Q: What is the target, and how does the starting design sit on it?

A: The target is EscU from Escherichia coli: GSHMASMSKDEVKREAKDTDGNPEIKGERRRLHSEIQSGSLANNIKKSTVIVKAPTHIAICLYYKLGETPLPLVIETGKDAKALQIIKLAELYDIPVIEDIPLARSLYKNIHKGQYITEDFFEPVAQLIRIAIDLDY

The starting design is an 83-residue minibinder: MEFLFEFDINAGSEEDLKELIEEMVKEIPEASPDEREKLAQELGLDLLVAIFRNVPKEKREKYAKKFMSYFEELLEEALKEEQ

The predicted pose of the binder on its target:
């Protein structure tokens, strides 16, 4: 992908302040993001709560653990060959895979690996995870 | 297991949300130990849906952080006091 336009030191500070209001949550967010970015694909899939897919070769891996993530977290995304690899790994680790075309497409477009879901996704992602939890039990 | 399927905050206060969370947390120690984690996760997700449905879009992230943290705090306290 393209390099993001460079930003001044002051612009980065203002943007960070506007985005994160709680320093503790900001610190946890950065630590988890770093761990997800450095982790292997297999390890990230193994810890996933649920995979949402679209037949157009999209797979999104979501992680939610009460006490660790305050919101559901996108820990992997994939398109085409990577999406197929994600699904194969999910089968290996018995991670639920649920098809939801609009949700998978919207998450892929709007939420990057290592980021928490944003407000527009609270309900559809919560409902997806609830289905996945019921399938495991 | 009973889930809170609908949440009405037209009475509309932070106190109503706290009261809802307190009621949700009371259910969890009553479940078997094997089912407690699942129930807690499900109730946390119900809270997230309630915030989505009832809180203005621009405030949803702040409310989610505040009230999910409150839920976690009360849950931790309730499980410590479970005898």
């Amino acid at each position: 992908g393209s390099h993001m336009a460079s930003m001044s030191k002051d612009e980065v500070k203002r943007e960070a302040k506007d985005t994160d209001g709680n320093p503790e949550i900001k610190g946890e967010r950065r630590r988890l993001h770093s761990e997800i970015q450095s982790g292997s694909l297999a390890n990230n899939i193994k810890k996933s709560t649920v995979i949402v897919k679209a037949p157009t070769h999209i797979a999104i891996c979501l992680y939610y653990k009460l006490g660790e993530t305050p919101l559901p977290l996108v820990i992997e995304t994939g398109k085409d060959a990577k999406a197929l690899q994600i699904i194969k790994l999910a089968e290996l680790y018995d991670i639920p895979v649920i098809e939801d075309i609009p949700l998978a497409r919207s998450l892929y477009k709007n939420i990057h690996k290592g980021q928490y879901i944003t407000e527009d996704f609270f309900e559809p992602v919560a409902q997806l995870i609830r289905i996945a939890i019921d399938l495991d039990y | 297991m009973e889930f809170l399927f609908e949440f009405d905050i037209n009475a509309g206060s932070e106190e109503d949300l706290k009261e809802l969370i307190e009621e949700m947390v009371k259910e969890i120690p009553e479940a078997s130990p094997d089912e407690r984690e699942k129930l807690a996760q499900e109730l946390g997700l119900d809270l997230l849906v309630a915030i989505f449905r009832n809180v203005p879009k621009e405030k949803r992230e702040k409310y989610a952080k505040k009230f999910m943290s409150y839920f976690e705090e009360l849950l931790e306290e309730a499980l410590k006091e479970e005898q």

All structures and outcomes here are computed predictions, not measurements. The binder's second helix lays Leu45 against the target's Tyr64, Ala126, Ile129 and Arg130, and Leu48 against its Pro72 and Phe122. The third helix reaches from the target's Glu119 to its loop residue Leu66.

Q: In the first step, is Lys57 to Arg likely to gain or lose affinity?

A: Likely to lose it. Lys57, on the third helix, rests on the target's Glu119 and forms a salt bridge with Asp120. Arginine keeps the charge, yet yields no reliable pose, so the cause is unclear.

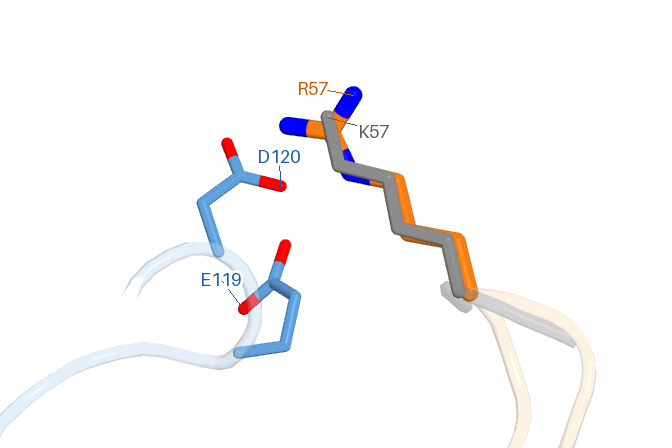
Lys57 to Arg near Glu119 and Asp120, with the old side chain gray, the new one orange and target residues blue. Throughout, dashed lines are the polar contacts of just the one model drawn; the discussion ignores those that don't recur across predictions.

Q: Do Val49 to Ile and Met68 to Asn make a stronger or weaker binder?

A: A stronger one, by prediction, and it becomes the current lead. On the second helix, isoleucine's extra carbon extends contact from the target's Glu123 to Ala126. On the third, Asn68 settles against the target's Pro70, which methionine only grazed. Either could be responsible.

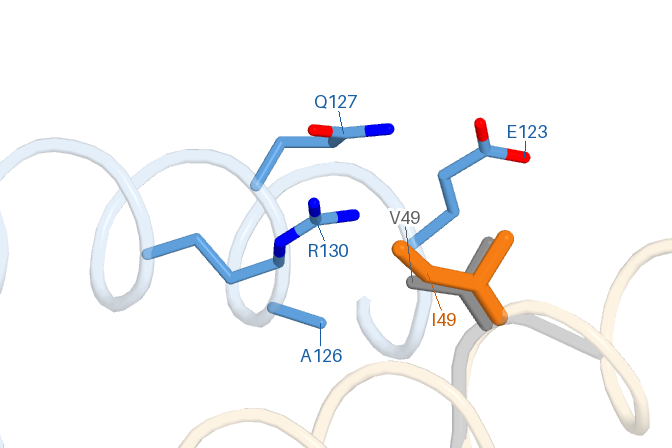
Val49 to Ile, with the target's Glu123, Ala126, Gln127 and Arg130.

Q: Is Gln41 to Asn neutral for binding?

A: No, it is predicted to be detrimental. Glutamine, on the second helix, hydrogen-bonds to the target's backbone at Tyr64 and Leu66; the shorter amide keeps only the Leu66 bond. The binder shifts, and although Asn68 gains hydrogen bonds, Ile49 and Arg53 lose packing against the target's Glu123.

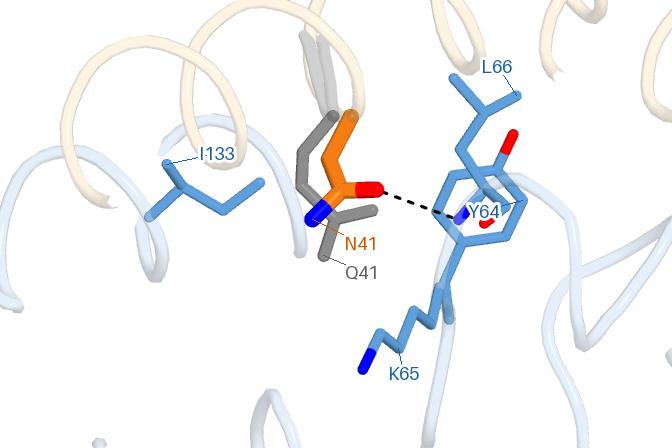
Gln41 to Asn, with the target's Tyr64, Lys65 and Leu66.

Q: What do Glu6 to Asp and Asp46 to Trp do to affinity?

A: They reduce predicted affinity. Loop position 6 makes no lasting contact either way. On the second helix, tryptophan gives up aspartate's salt bridge to the target's Arg130 and finds no replacement. The pose also moves, taking binder Glu72 off the target's Leu66 and Gly67.

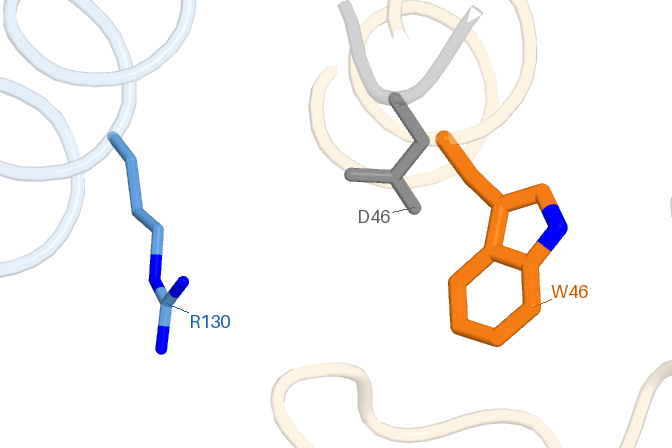
Asp46 to Trp, with the target's Arg130.

Q: Are Glu6 to Lys and Phe7 to Leu likely to gain or lose affinity?

A: Likely to lose a great deal, with no dependable pose. Neither loop residue had a steady hold on the target, so the contacts don't explain it.

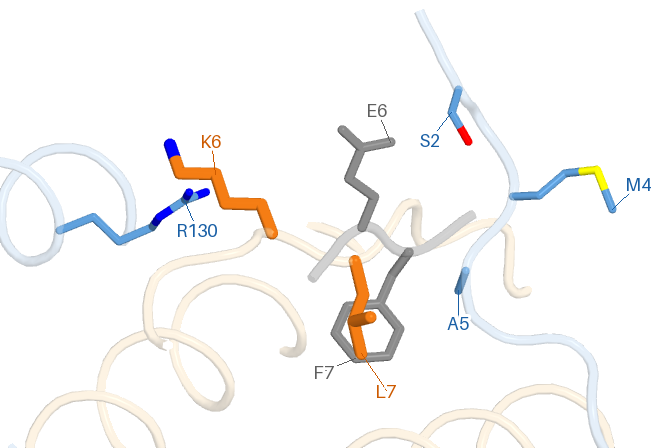
Glu6 to Lys and Phe7 to Leu, with the target's Ser2, Met4, Ala5 and Arg130.

Q: Stronger or weaker with Leu45 to Phe, Phe52 to Met and Glu61 to Asp?

A: Much weaker in the prediction, which cannot place the binder confidently. Leu45 sat among four target residues, Phe52 covered the target's Asp120, Phe122 and Glu123, and Glu61 faced the like-charged Glu119. A ring at 45 may be too bulky, but the three effects can't be separated.

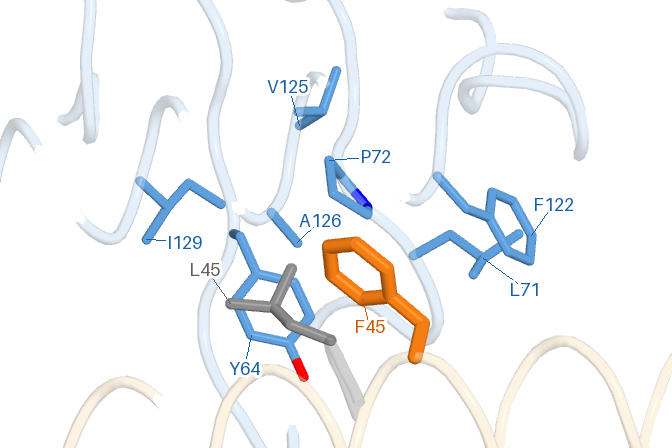
Leu45 to Phe, with the target's Tyr64, Phe122, Ala126 and Ile129.

Q: Are Ile49 to Phe, Asn68 to Leu and Phe71 to Tyr neutral together?

A: No, they are predicted to be very detrimental, leaving the pose uncertain. Ile49 met the target's Glu123 and Ala126, Asn68 its Pro70, and Phe71 its Leu66. Added bulk or altered polarity could disturb any of these fits.

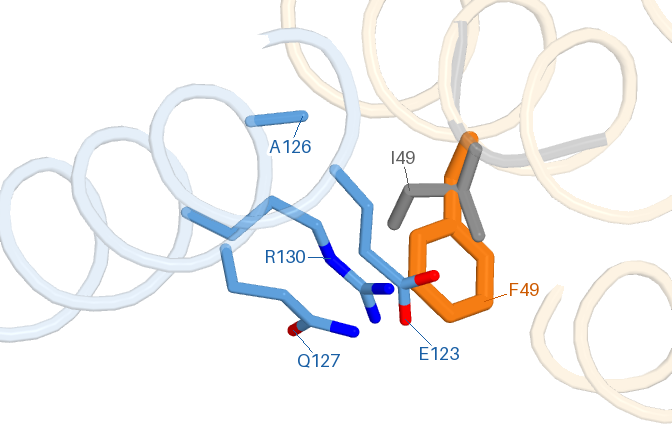
Ile49 to Phe, with the target's Glu123, Ala126, Gln127 and Arg130.

Q: How do Lys26 to Thr, Ile51 to Arg and Arg60 to Ser affect affinity?

A: Predicted affinity falls sharply, and no trustworthy pose emerges. Lys26, on the first helix, had no steady target contact. Ile51 brushed the target's Phe122, while Arg60 lay across Glu119 and Phe122. Serine probably lacks that reach, and a charge at 51 may suit the aromatic neighbor poorly.

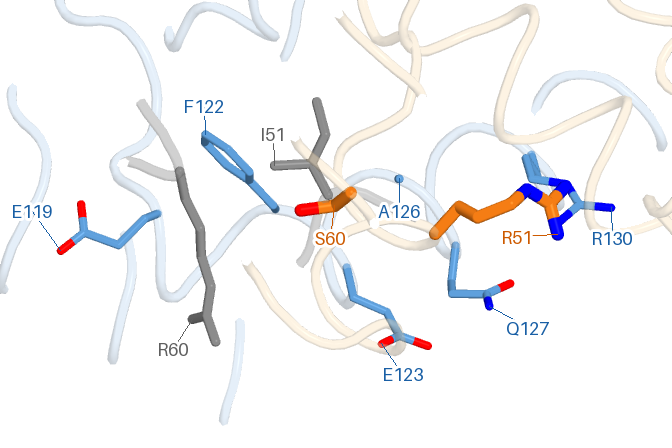
Arg60 to Ser and Ile51 to Arg, with the target's Glu119, Phe122 and Glu123.

Q: Should Asp46 to Tyr with Phe52 to Ala gain or lose affinity?

A: It is predicted to gain substantially, and becomes the current lead. Tyr46 forfeits the salt bridge to the target's Arg130, and Ala52 keeps only Glu123 of the ring's three target partners. Lost contacts don't explain a gain, but the pose shifts, so removing the ring may let the second helix seat better.

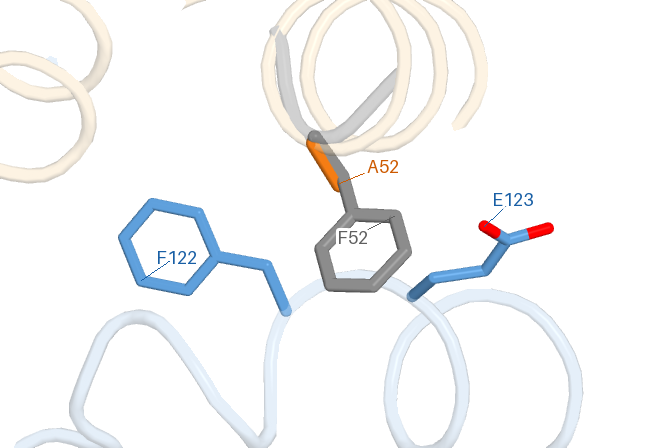
Phe52 to Ala, with the target's Phe122 and Glu123.

Q: Does Ala52 to Tyr bind more strongly or more weakly?

A: Far more weakly, by prediction. The ring adds contact with the target's Phe122, but the binder moves and Gln41 loses its hydrogen bond to the target's Leu66. This supports the inference that position 52 is better small.

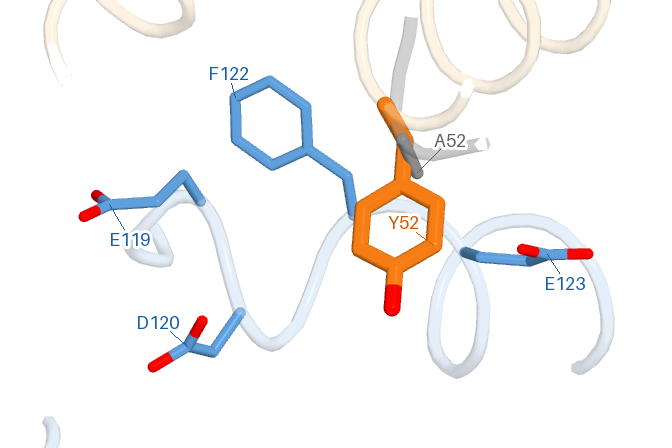
Ala52 to Tyr, with the target's Phe122 and Glu123.

Q: Are Leu45 to Ala and Leu48 to Asn a neutral pair?

A: No, the predicted harm is large, with no credible pose. Leu45 filled the space among the target's Tyr64, Ala126, Ile129 and Arg130, and Leu48 covered its Pro72, Phe122 and Ala126. Shrinking one and making the other polar probably strips out the interface's hydrophobic center.

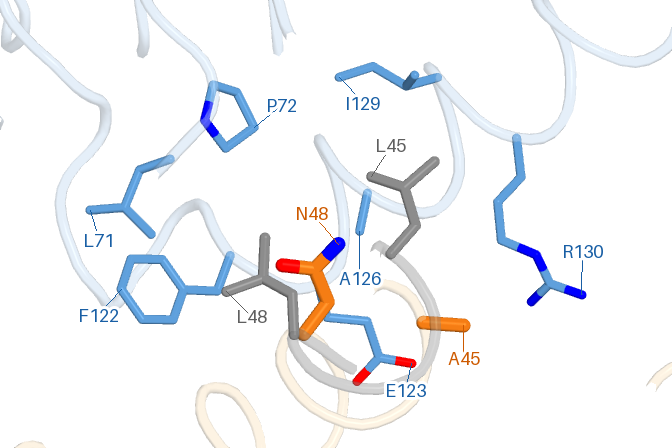
Leu45 to Ala and Leu48 to Asn, with the target's Pro72, Phe122, Ala126 and Ile129.

Q: What does Lys57 to Tyr do to affinity?

A: It greatly reduces predicted affinity. A hydrogen bond replaces the salt bridge to the target's Asp120, and the binder shifts, costing Gln41 its bond to the target's Tyr64. Since arginine also fared worse, lysine's shape probably matters along with its charge.

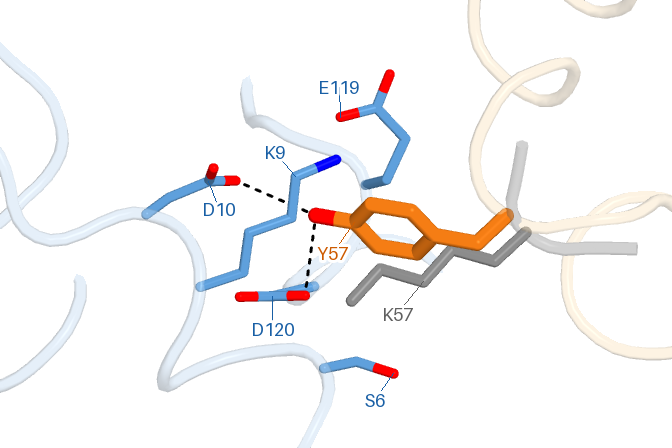
Lys57 to Tyr, with the target's Glu119 and Asp120.

Q: On the current lead, is Gln41 to Asn likely to gain or lose affinity?

A: Likely to gain, and it is carried forward. As before, asparagine keeps the bond to the target's Leu66 and drops the one to Tyr64. This time the shift brings binder Tyr46 onto the target's Arg130. Having Tyr46 and Ala52 in place apparently reverses this substitution's effect.

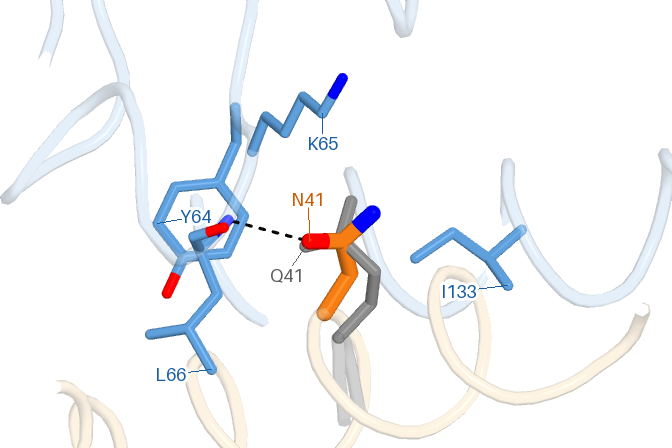
Gln41 to Asn, with the target's Tyr64, Lys65, Leu66 and Ile133.

Q: Does Leu45 to Tyr give a stronger or weaker binder?

A: A much weaker one is predicted. Tyrosine leaves the target's Tyr64 and Ala126 and reaches Ile133 instead, while binder Asn41 loses its hold on the target's Tyr64 and Leu66. The ring seems not to fit where leucine does.

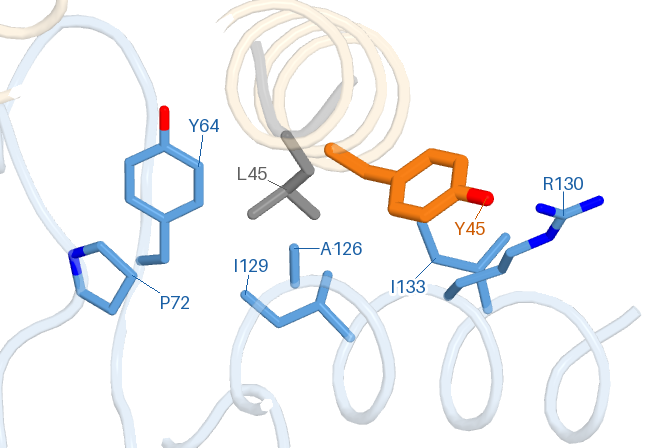
Leu45 to Tyr, with the target's Tyr64, Ala126, Ile129, Arg130 and Ile133.

Q: Are Glu42 to Leu, Arg60 to Lys and Lys65 to Met neutral?

A: No, they are predicted to be beneficial, giving a new current lead. On the second helix, Leu42 removes a negative charge near the target's Asp134 and packs against Arg130 and Ile133. Lys60 keeps arginine's contacts. On the third helix, Met65 reaches the target's nonpolar Ile25, Pro70 and Leu71, where lysine had no stable partner. The credit can't be divided.

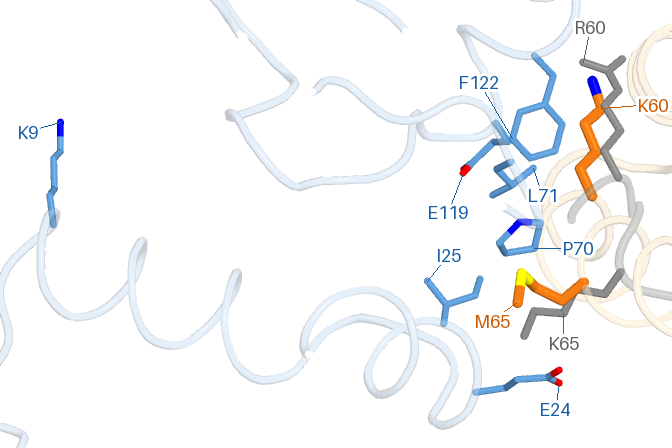
Lys65 to Met and Arg60 to Lys, with the target's Ile25, Pro70, Leu71, Glu119 and Phe122.

Q: What happens to affinity with Phe5 to Glu and Phe71 to Leu?

A: It drops steeply in the prediction. Loop position 5 has no steady target contact either way. On the third helix, the smaller Leu71 loses the target's Leu66, and the pose slips, pulling binder Asn41 off the target's Tyr64.

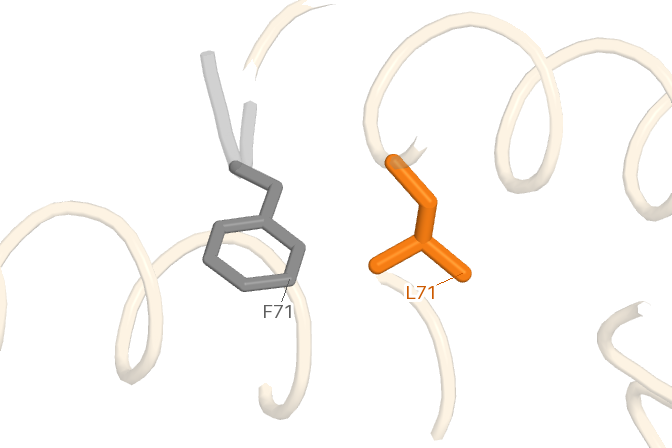
Phe71 to Leu, with no target residue close enough to be drawn.

Q: Are Leu42 to Lys and Met65 to Ile likely to gain or lose affinity?

A: Likely neither, and the current lead stays. Lys42 gains a salt bridge to the target's Asp134, while the shorter, branched Ile65 only skims the target's Pro70. The effects may cancel.

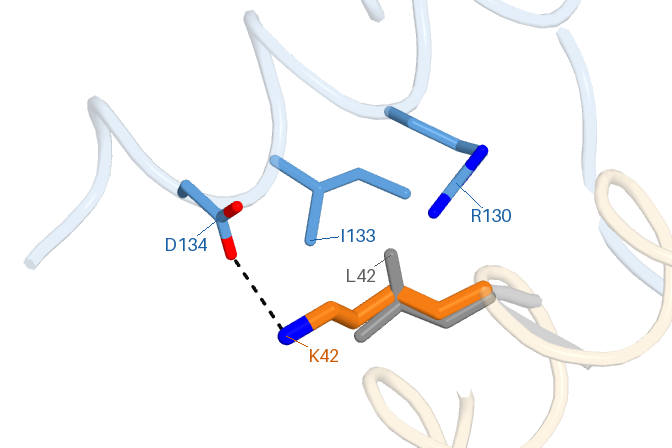
Leu42 to Lys, with the target's Arg130, Ile133 and Asp134.

Q: Stronger or weaker with Phe5 to Glu, Leu42 to Lys and Tyr46 to Asp?

A: Neither; predicted binding is equivalent, so these are not kept. Asp46 restores the salt bridge to the target's Arg130. Lys42 pairs with the target's Asp134 but also nears the like-charged Arg130. Glu5 again makes no steady contact, and its tolerance here points to Phe71 to Leu as the earlier problem.

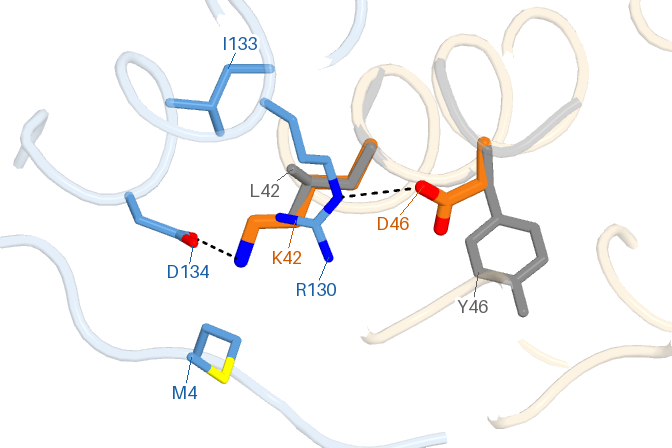
Leu42 to Lys and Tyr46 to Asp, with the target's Arg130, Ile133 and Asp134.

Q: Which design is best overall?

A: The one carrying Asn41, Leu42, Tyr46, Ile49, Ala52, Lys60, Met65 and Asn68, predicted to bind far better than the start: MEFLFEFDINAGSEEDLKELIEEMVKEIPEASPDEREKLANLLGLYLLIAIARNVPKEKKEKYAMKFNSYFEELLEEALKEEQ

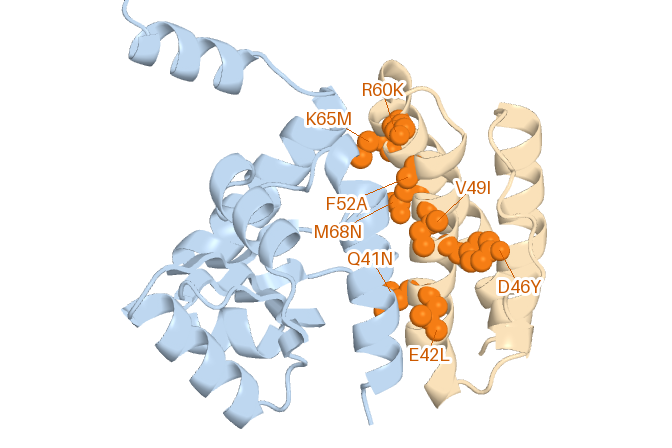
The whole final complex, with the target pale blue, the binder pale orange and side chains that differ from the start as orange spheres.

Q: What does this target want from a binder?

A: The predictions favor a hydrophobic center of moderate size: binder Leu45, Leu48 and Ile49 against the target's Tyr64, Pro72, Phe122, Ala126 and Ile129, with a small residue at binder position 52. For the target's loop, they favor Phe71 on Leu66 and an amide at 41 bonded to the backbone, its best length depending on the pose. At the acidic edge, they favor Lys57 by the target's Asp120 and a long basic side chain at 60 over Glu119 and Phe122.

Binder positions 42, 46 and 65 appear more forgiving, though the best design puts nonpolar residues at 42 and 65. The predictions argue against rings at 45 or 52, arginine or tyrosine at 57, and paring back the central leucines.